A minibinder against an Actinomycetota flavodoxin-like domain-containing protein

An arginine on the last helix of the target, a flavodoxin-like domain-containing protein from Actinomycetota, lies at the centre of the site. Set among acidic and hydrophobic neighbours, it offers both a charged tip for polar bonds and a long stem for nonpolar contact. Its designed partner is a 78-residue minibinder. All structures and outcomes here are computer predictions, not laboratory measurements.

Target sequence: MGTSQKTLTNTPRGSASSRNRAMKAAILIESLTGNTWKAGERIAANLQQENWSITGISPVKNPDHKSIQDADMVIVGTWVHGLFVVGQSPWGIDGLRALPAMAGKKAAAFCTFALNPGGSLDVMTRELEYRGAEVVGGLALHRSKLAAHAEEFAIRLTDSTASK

Starting binder: MRRRRRRFRRRNGSFGYIALSTEERERLILLYIRFGGDEDAVAREAVRDAPEEERRFLASDVRVAIRLLLRELRRLSA

Co-folded model of the target and the binder:
Amino acid sequence: MGTSQKTLTNTPRGSASSRNRAMKAAILIESLTGNTWKAGERIAANLQQENWSITGISPVKNPDHKSIQDADMVIVGTWVHGLFVVGQSPWGIDGLRALPAMAGKKAAAFCTFALNPGGSLDVMTRELEYRGAEVVGGLALHRSKLAAHAEEFAIRLTDSTASK
Amino acid sequence: MRRRRRRFRRRNGSFGYIALSTEERERLILLYIRFGGDEDAVAREAVRDAPEEERRFLASDVRVAIRLLLRELRRLSA
Repeated sequence: MGTSQKTLTNTPRGSASSRNRAMKAAILIESLTGNTWKAGERIAANLQQENWSITGISPVKNPDHKSIQDADMVIVGTWVHGLFVVGQSPWGIDGLRALPAMAGKKAAAFCTFALNPGGSLDVMTRELEYRGAEVVGGLALHRSKLAAHAEEFAIRLTDSTASK
Repeated sequence: MRRRRRRFRRRNGSFGYIALSTEERERLILLYIRFGGDEDAVAREAVRDAPEEERRFLASDVRVAIRLLLRELRRLSA
């Protein structure tokens, strides 16, 4: 579904022969009002524009296990909760703790927030690392800038997984 | 281009946000044109004077910034 930047040749320039084979990503979302789910969908669309395949988008509490198994990277997103000035933390951390072992998987984290993301990415990163994942990075996405931040996140992930 | 206060990577593994001044955007466009669209060459030039231990991270920031800028320019040309 790339709208894009096809050259005049029959061979896409961004194919696996010029950089890496196409990366596959699974996206796991914990969302209350839909903002985080929308952010996940925006990330997926941006990654597809960067020639990733998306194996699935599913809830953290009811994950699509085949999607995770088939993916090179697992991207986890949740939303930030807590009192206005105290206790910002990522919602649904118990769901992350219930995810399968991720040894050999790359992972990335994002959170959506209104006021202050606090240490939410740290908490998410530690949980993914405890499951054996190689966490490549994370980004806090402000709810008023979801489109721009989701785009930047996808571009960051693409750059971080380009050939060594 | 001077990037001393900007942090694109945080200690906890998070990415920083890319935020470019108008002047920085213009300079990246000119370099991109000068190097014939070679993003890696632009990044290498942009970080030439940076300390060796920082070059990898700064080059990544430059490549990401170029890609975001190109996407923005394509949207404006529609």

The binder approaches this arginine, target R156, with a loop and its fourth helix. In the loop, G13 and F15 form backbone hydrogen bonds with target G138, on a strand, while the F15 ring lies among target L139, F153, R156 and L157. On the helix, binder V64 and L68 cover target I155, binder D61 pairs with R156, and a row of arginines meets target E50, E151 and D159. Each variant is made from the parent, meaning the best design so far, and compared with it.

The loop substitution I18V scores below the parent. Isoleucine rests against target E152 and R156, whereas valine keeps only the backbone hydrogen bond to E152. Being a carbon shorter, it probably cannot reach the nonpolar stems of those side chains. The starting design remains the parent.

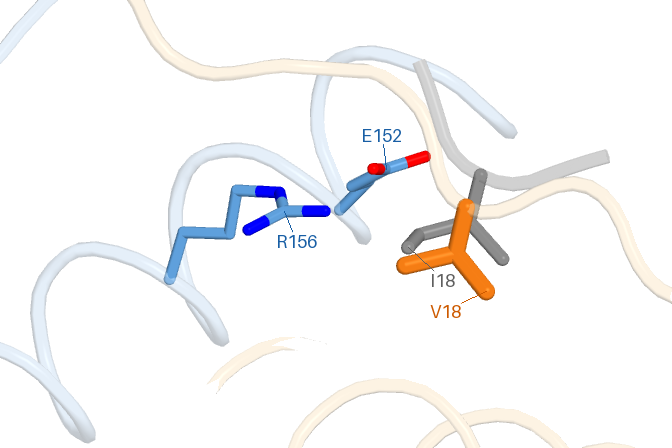
Binder I18V beside target E152 and R156, with the old side chain in gray, the new one in orange and target residues in blue. The close-ups each come from a single predicted structure, whose polar contacts are dashed; a bond that most other predictions lack is treated as absent in the text.

L68F + R74H + R75S, all on the fourth helix, scores far below the parent. Originally, L68 sits against target E151, E152 and I155, R75 forms a salt bridge with target E151, and R74 has no lasting partner. The variant cannot be placed reliably on the target. A bulky ring and a lost charge pair are both plausible causes, but their effects are not separated here.

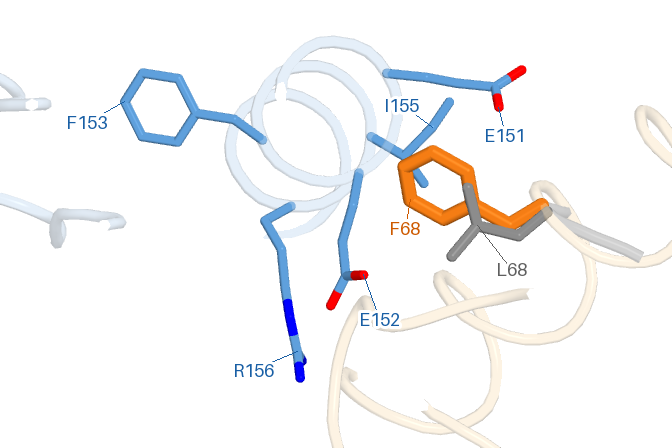
Binder L68F, overlaid on the parent's pose, near target E151, E152 and I155.

Combining N12R in the loop with S60K + D61E on the fourth helix also scores far below the parent. Binder N12 had touched target D122, S60 had hydrogen-bonded to target D159, and D61 had paired with target R156. New positive charges near aspartates look complementary, yet no dependable bound arrangement emerges, and the contacts do not reveal which substitution is responsible.

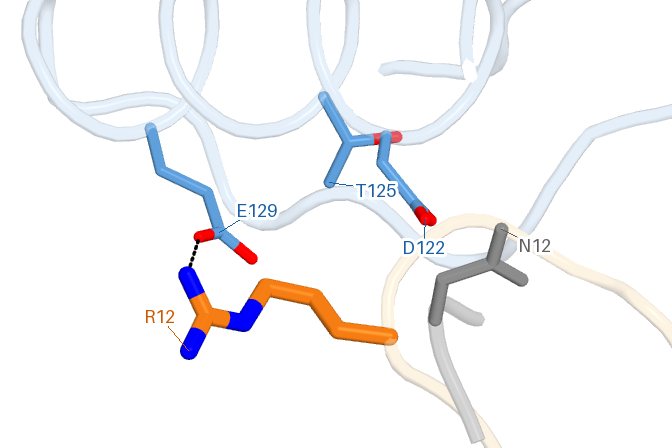
Binder N12R with target D122, T125 and E129.

The loop variant N12H + Y17F + I18H scores far below the parent. Neither H12 nor F17 holds a steady contact, and H18 only grazes target A148, H149 and E152. The binder shifts: its F8 gains contact with target V136 and G137, while G13 and F15 lose their backbone bonds to target G138. Together, the substitutions seem to pull the loop out of its pairing with the strand.

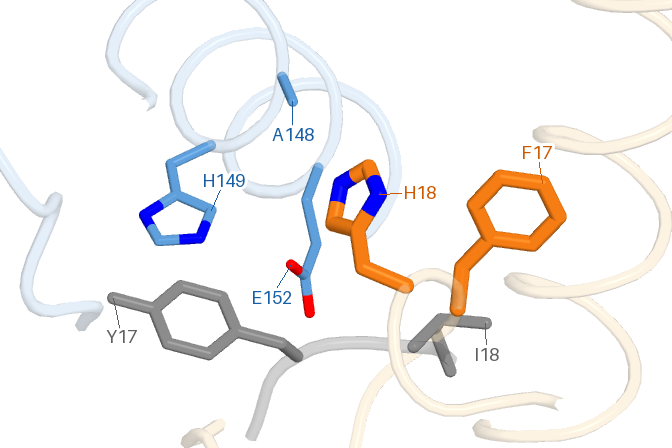
Binder Y17F and I18H near target A148, H149 and E152, with the parent overlaid on the variant's pose.

On its own, Y17F scores below the parent. Tyrosine lies against target L139, A140 and H149 and hydrogen-bonds to the A140 backbone. Phenylalanine, lacking the hydroxyl, leaves A140 and touches target L139, H149 and E152 in a shifted pose. The hydroxyl may help to seat an aromatic ring here, although that does not establish a need for the ring itself.

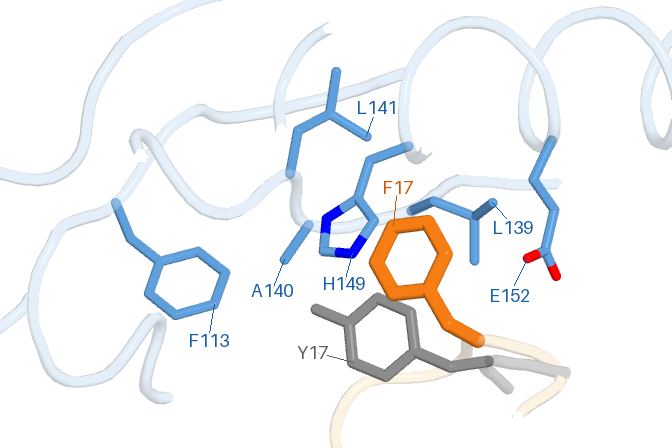
Binder Y17F among target L139, A140, H149 and E152.

With R75N, on the fourth helix, the design scores far below the parent. The arginine had formed a salt bridge with target E151, and without it the binder's placement becomes uncertain. Asparagine is polar but short and neutral, which suggests that the position calls for reach, positive charge or both.

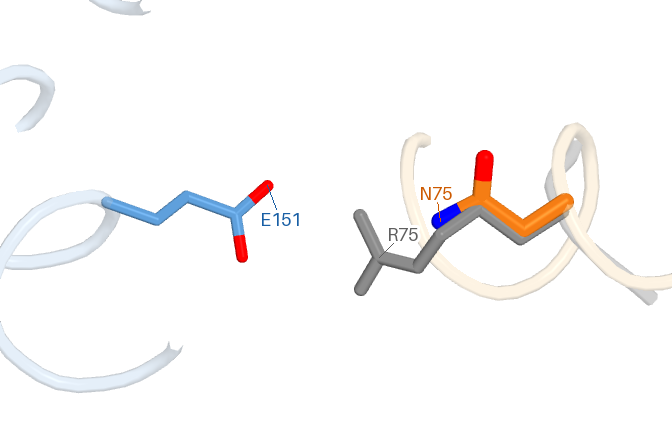
Binder R75N, overlaid on the parent's pose, opposite target E151.

G16L scores below the parent. This loop position hydrogen-bonds through its backbone to target R156 both before and after, and leucine adds no contact, so the contacts leave the decline unexplained. One possibility is that the loop prefers a backbone shape that glycine adopts more easily.

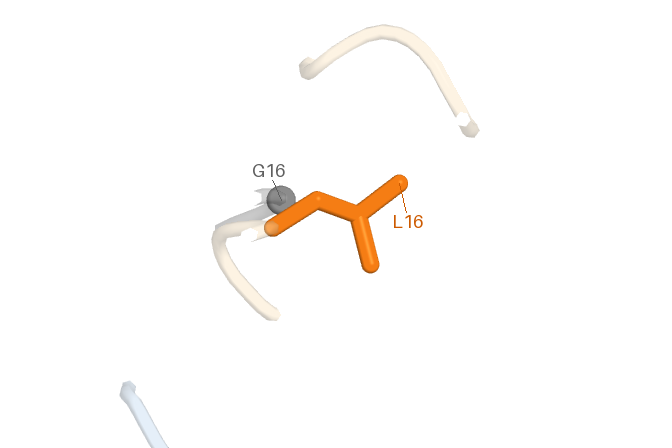
Binder G16L, with no target residue near enough to be drawn.

F15Y + Y17V + D61Q scores far below the parent, and its position on the target is unresolved. The variant adds a hydroxyl to the ring that lay by target F153 and L157, removes the tyrosine that bonded to target A140, and neutralizes the salt-bridge partner of target R156. With loop and helix altered at once, no single substitution can be blamed.

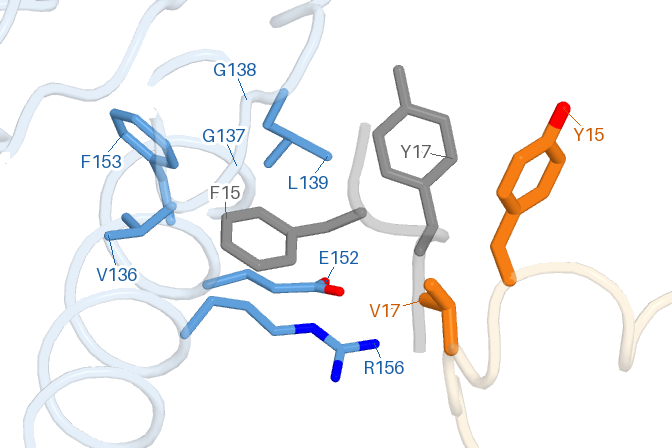
Binder F15Y and Y17V, overlaid on the parent's pose, near target G138, L139, F153 and R156.

The variant F8L + Y17V + R74F scores below the parent. On the binder's first helix, leucine loses the contact F8 made with target R156. V17 retains target H149 but gives up L139 and A140, and binder position 74 still has no steady partner. Binder R10 also comes close to target R156, bringing like charges together. Lost packing or repulsion could each contribute.

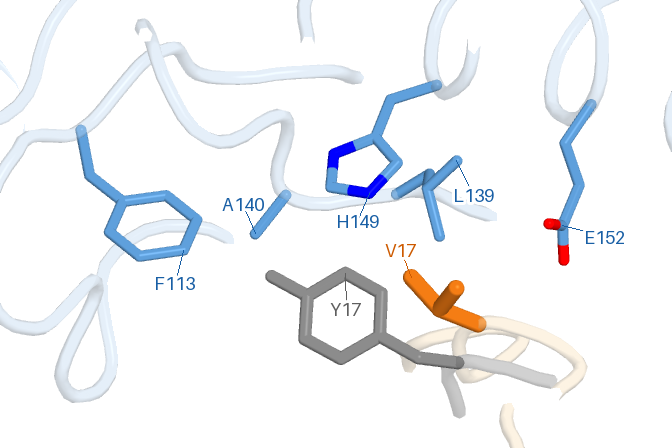
Binder Y17V with target L139, A140, H149 and E152.

The single substitution R63I scores far below the parent. From the fourth helix, R63 had formed a salt bridge with target D159, while the isoleucine variant finds no well-defined pose. A branched hydrocarbon cannot pair with a carboxylate, so the lost bridge is a likely cause, even though binder S60 is still present as a potential partner for D159.

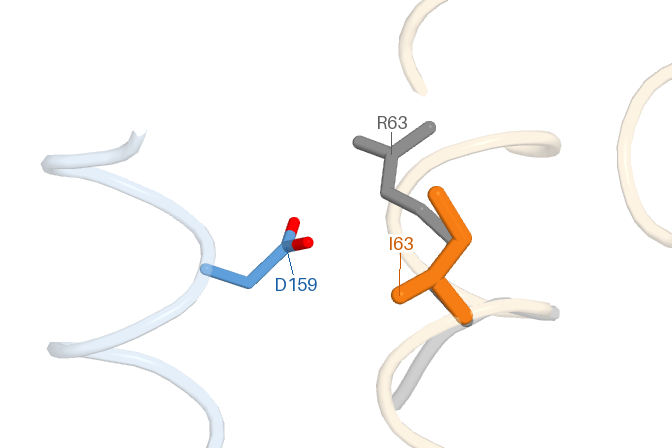
Binder R63I, overlaid on the parent's pose, beside target D159.

R75I likewise scores far below the parent. The side chain that bridged to target E151 is gone, and the complex again cannot be modelled with confidence. Since polar asparagine and nonpolar isoleucine fare alike, the simplest reading is that both lack the long, positively charged arm of arginine.

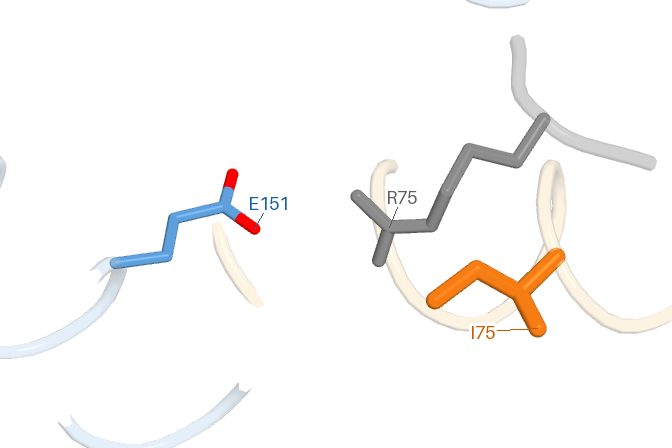
Binder R75I and target E151.

In the loop, S14E scores about level with the parent and is not kept. Serine only brushes target L121 and G138, while the longer glutamate lies against L121. Any gain from that contact may be offset by bringing a negative charge to a leucine whose neighbour is the acidic target D122.

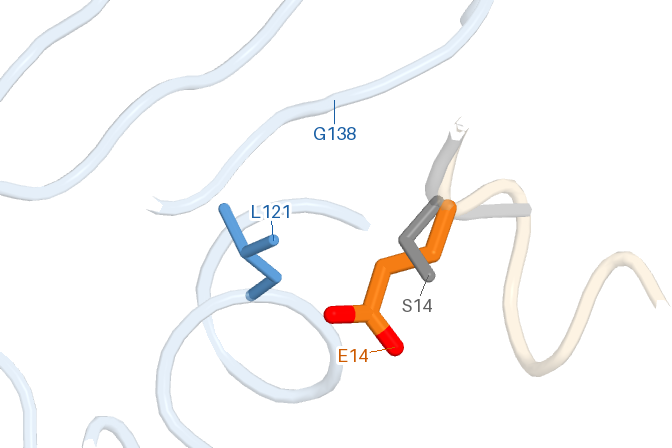
Binder S14E next to target L121 and G138.

L68Y yields a design that scores far below the parent. Leucine fits against target E151, E152 and I155 where the helices meet, but with tyrosine no convincing pose is found. The larger, rigid ring probably crowds this junction. That reading agrees with the earlier variant containing L68F, although that one also lacked R75.

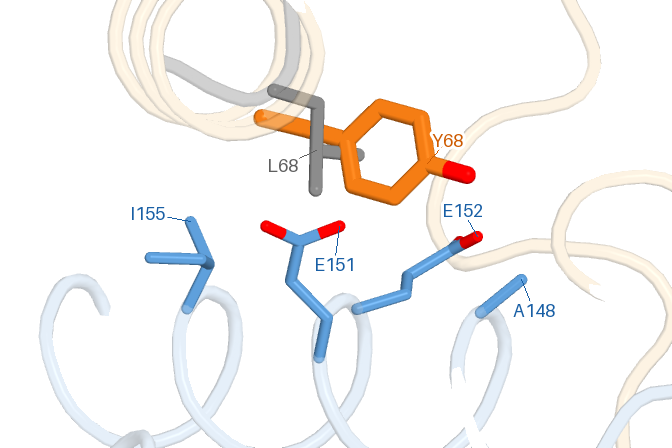
Binder L68Y, overlaid on the parent's pose, among target A148, E151, E152 and I155.

S14I scores above the parent, which until now has been the starting design. Where serine made only glancing contact, isoleucine settles against target L121 and D122, and nearby binder R11 gains a salt bridge with D122. Glutamate also reached L121 without benefit, so the advantage seems to lie in uncharged bulk that suits the leucine and lets R11 approach the aspartate. This variant becomes the parent.

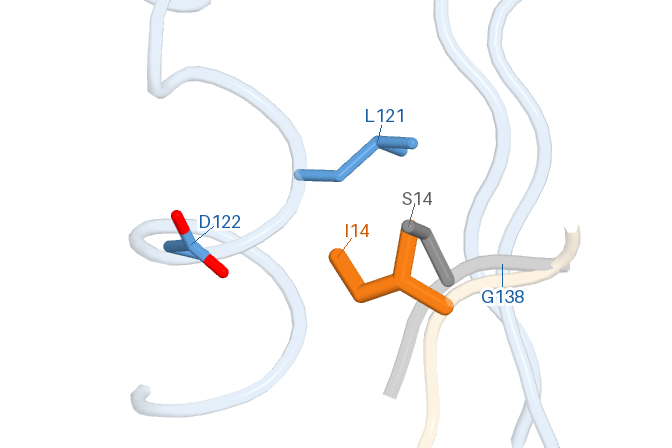
Binder S14I with target L121, D122 and G138.

Added to S14I, F15W + D40Y + I66L scores above the parent. Tryptophan keeps the phenylalanine's contacts, including the backbone bond to target G138, and its broader ring extends to target V136. Y40, on the binder's third helix, meets target K164, where aspartate had no stable contact. Binder position 66 stays out of contact, and I18 loses its packing against target R156. Wider aromatic coverage plausibly explains the gain, but no substitution is tested alone. All three pass into the new parent.

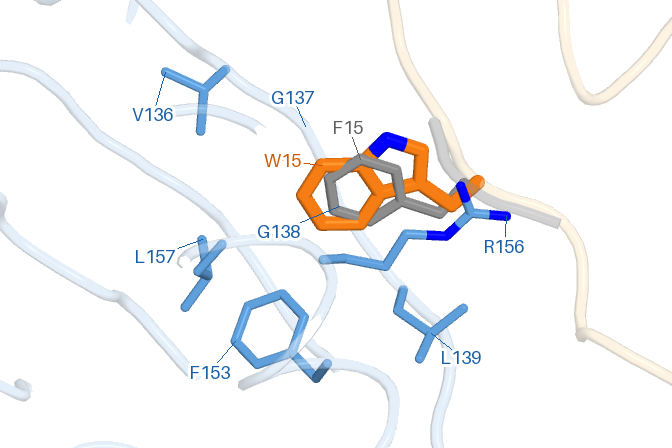
Binder F15W among target V136, G137, G138, L139, F153, R156 and L157.

In this background, Y17V scores about the same as the parent. Valine touches target H149 but loses L139 and A140, along with the hydrogen bond. Meanwhile binder R67 trades its salt bridge with target E50 for one with D159. The tyrosine's bond thus appears dispensable here, despite the earlier decline with Y17F. The remodelled loop may compensate, or a small side chain may fit more readily than an untethered ring. The parent stays, with Y17.

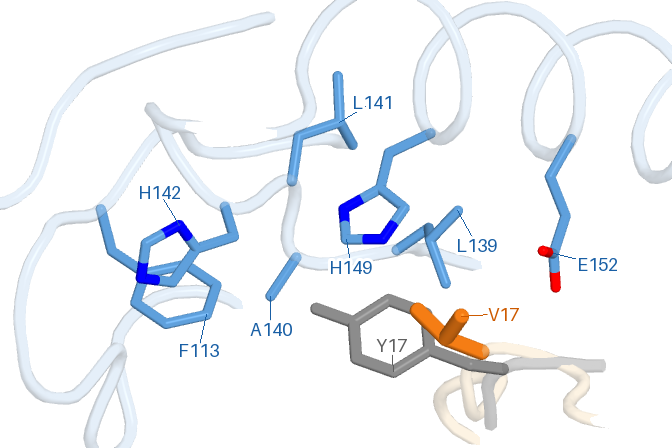
Binder Y17V near target L139, A140, H142, H149 and E152.

The best design overall is S14I + F15W + D40Y + I66L, which scores far above the starting design and has a confidently predicted interface.

Final binder: MRRRRRRFRRRNGIWGYIALSTEERERLILLYIRFGGDEYAVAREAVRDAPEEERRFLASDVRVALRLLLRELRRLSA

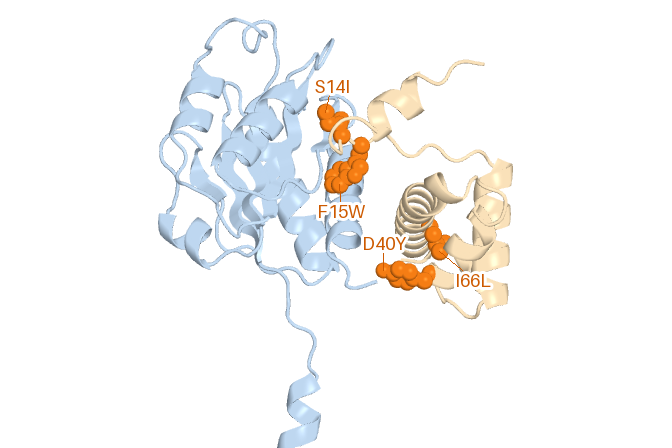
The whole final complex, with the target in pale blue, the binder in pale orange and the side chains of S14I, F15W, D40Y and I66L as orange spheres.

Against this target, the predictions favor a binder loop that pairs its backbone with target G138 and covers the adjoining nonpolar surface. Binder position 14 is best served by a hydrophobic side chain against target L121, with R11 reaching target D122. Position 15 carries a large aromatic ring between strand and helix, tryptophan in the best design, though its contribution is not separated from those of Y40 and L66. Glycine is preferred to leucine at 16, and isoleucine to valine at 18. Position 17 accepts tyrosine or, in the improved design, valine, while phenylalanine is disfavored in the starting design.

Along the binder's fourth helix, the predictions favor compact aliphatic side chains over target I155, flanked by complementary charges. The clearest evidence is for leucine at 68, arginine at 63 facing target D159, and arginine at 75 facing target E151. Binder D61, R67 and R71 complete the modelled charge network, but none is varied alone. The changes to avoid are neutral replacements for R63 or R75, an aromatic ring at 68, and loop combinations that break the backbone pairing with the target's strand.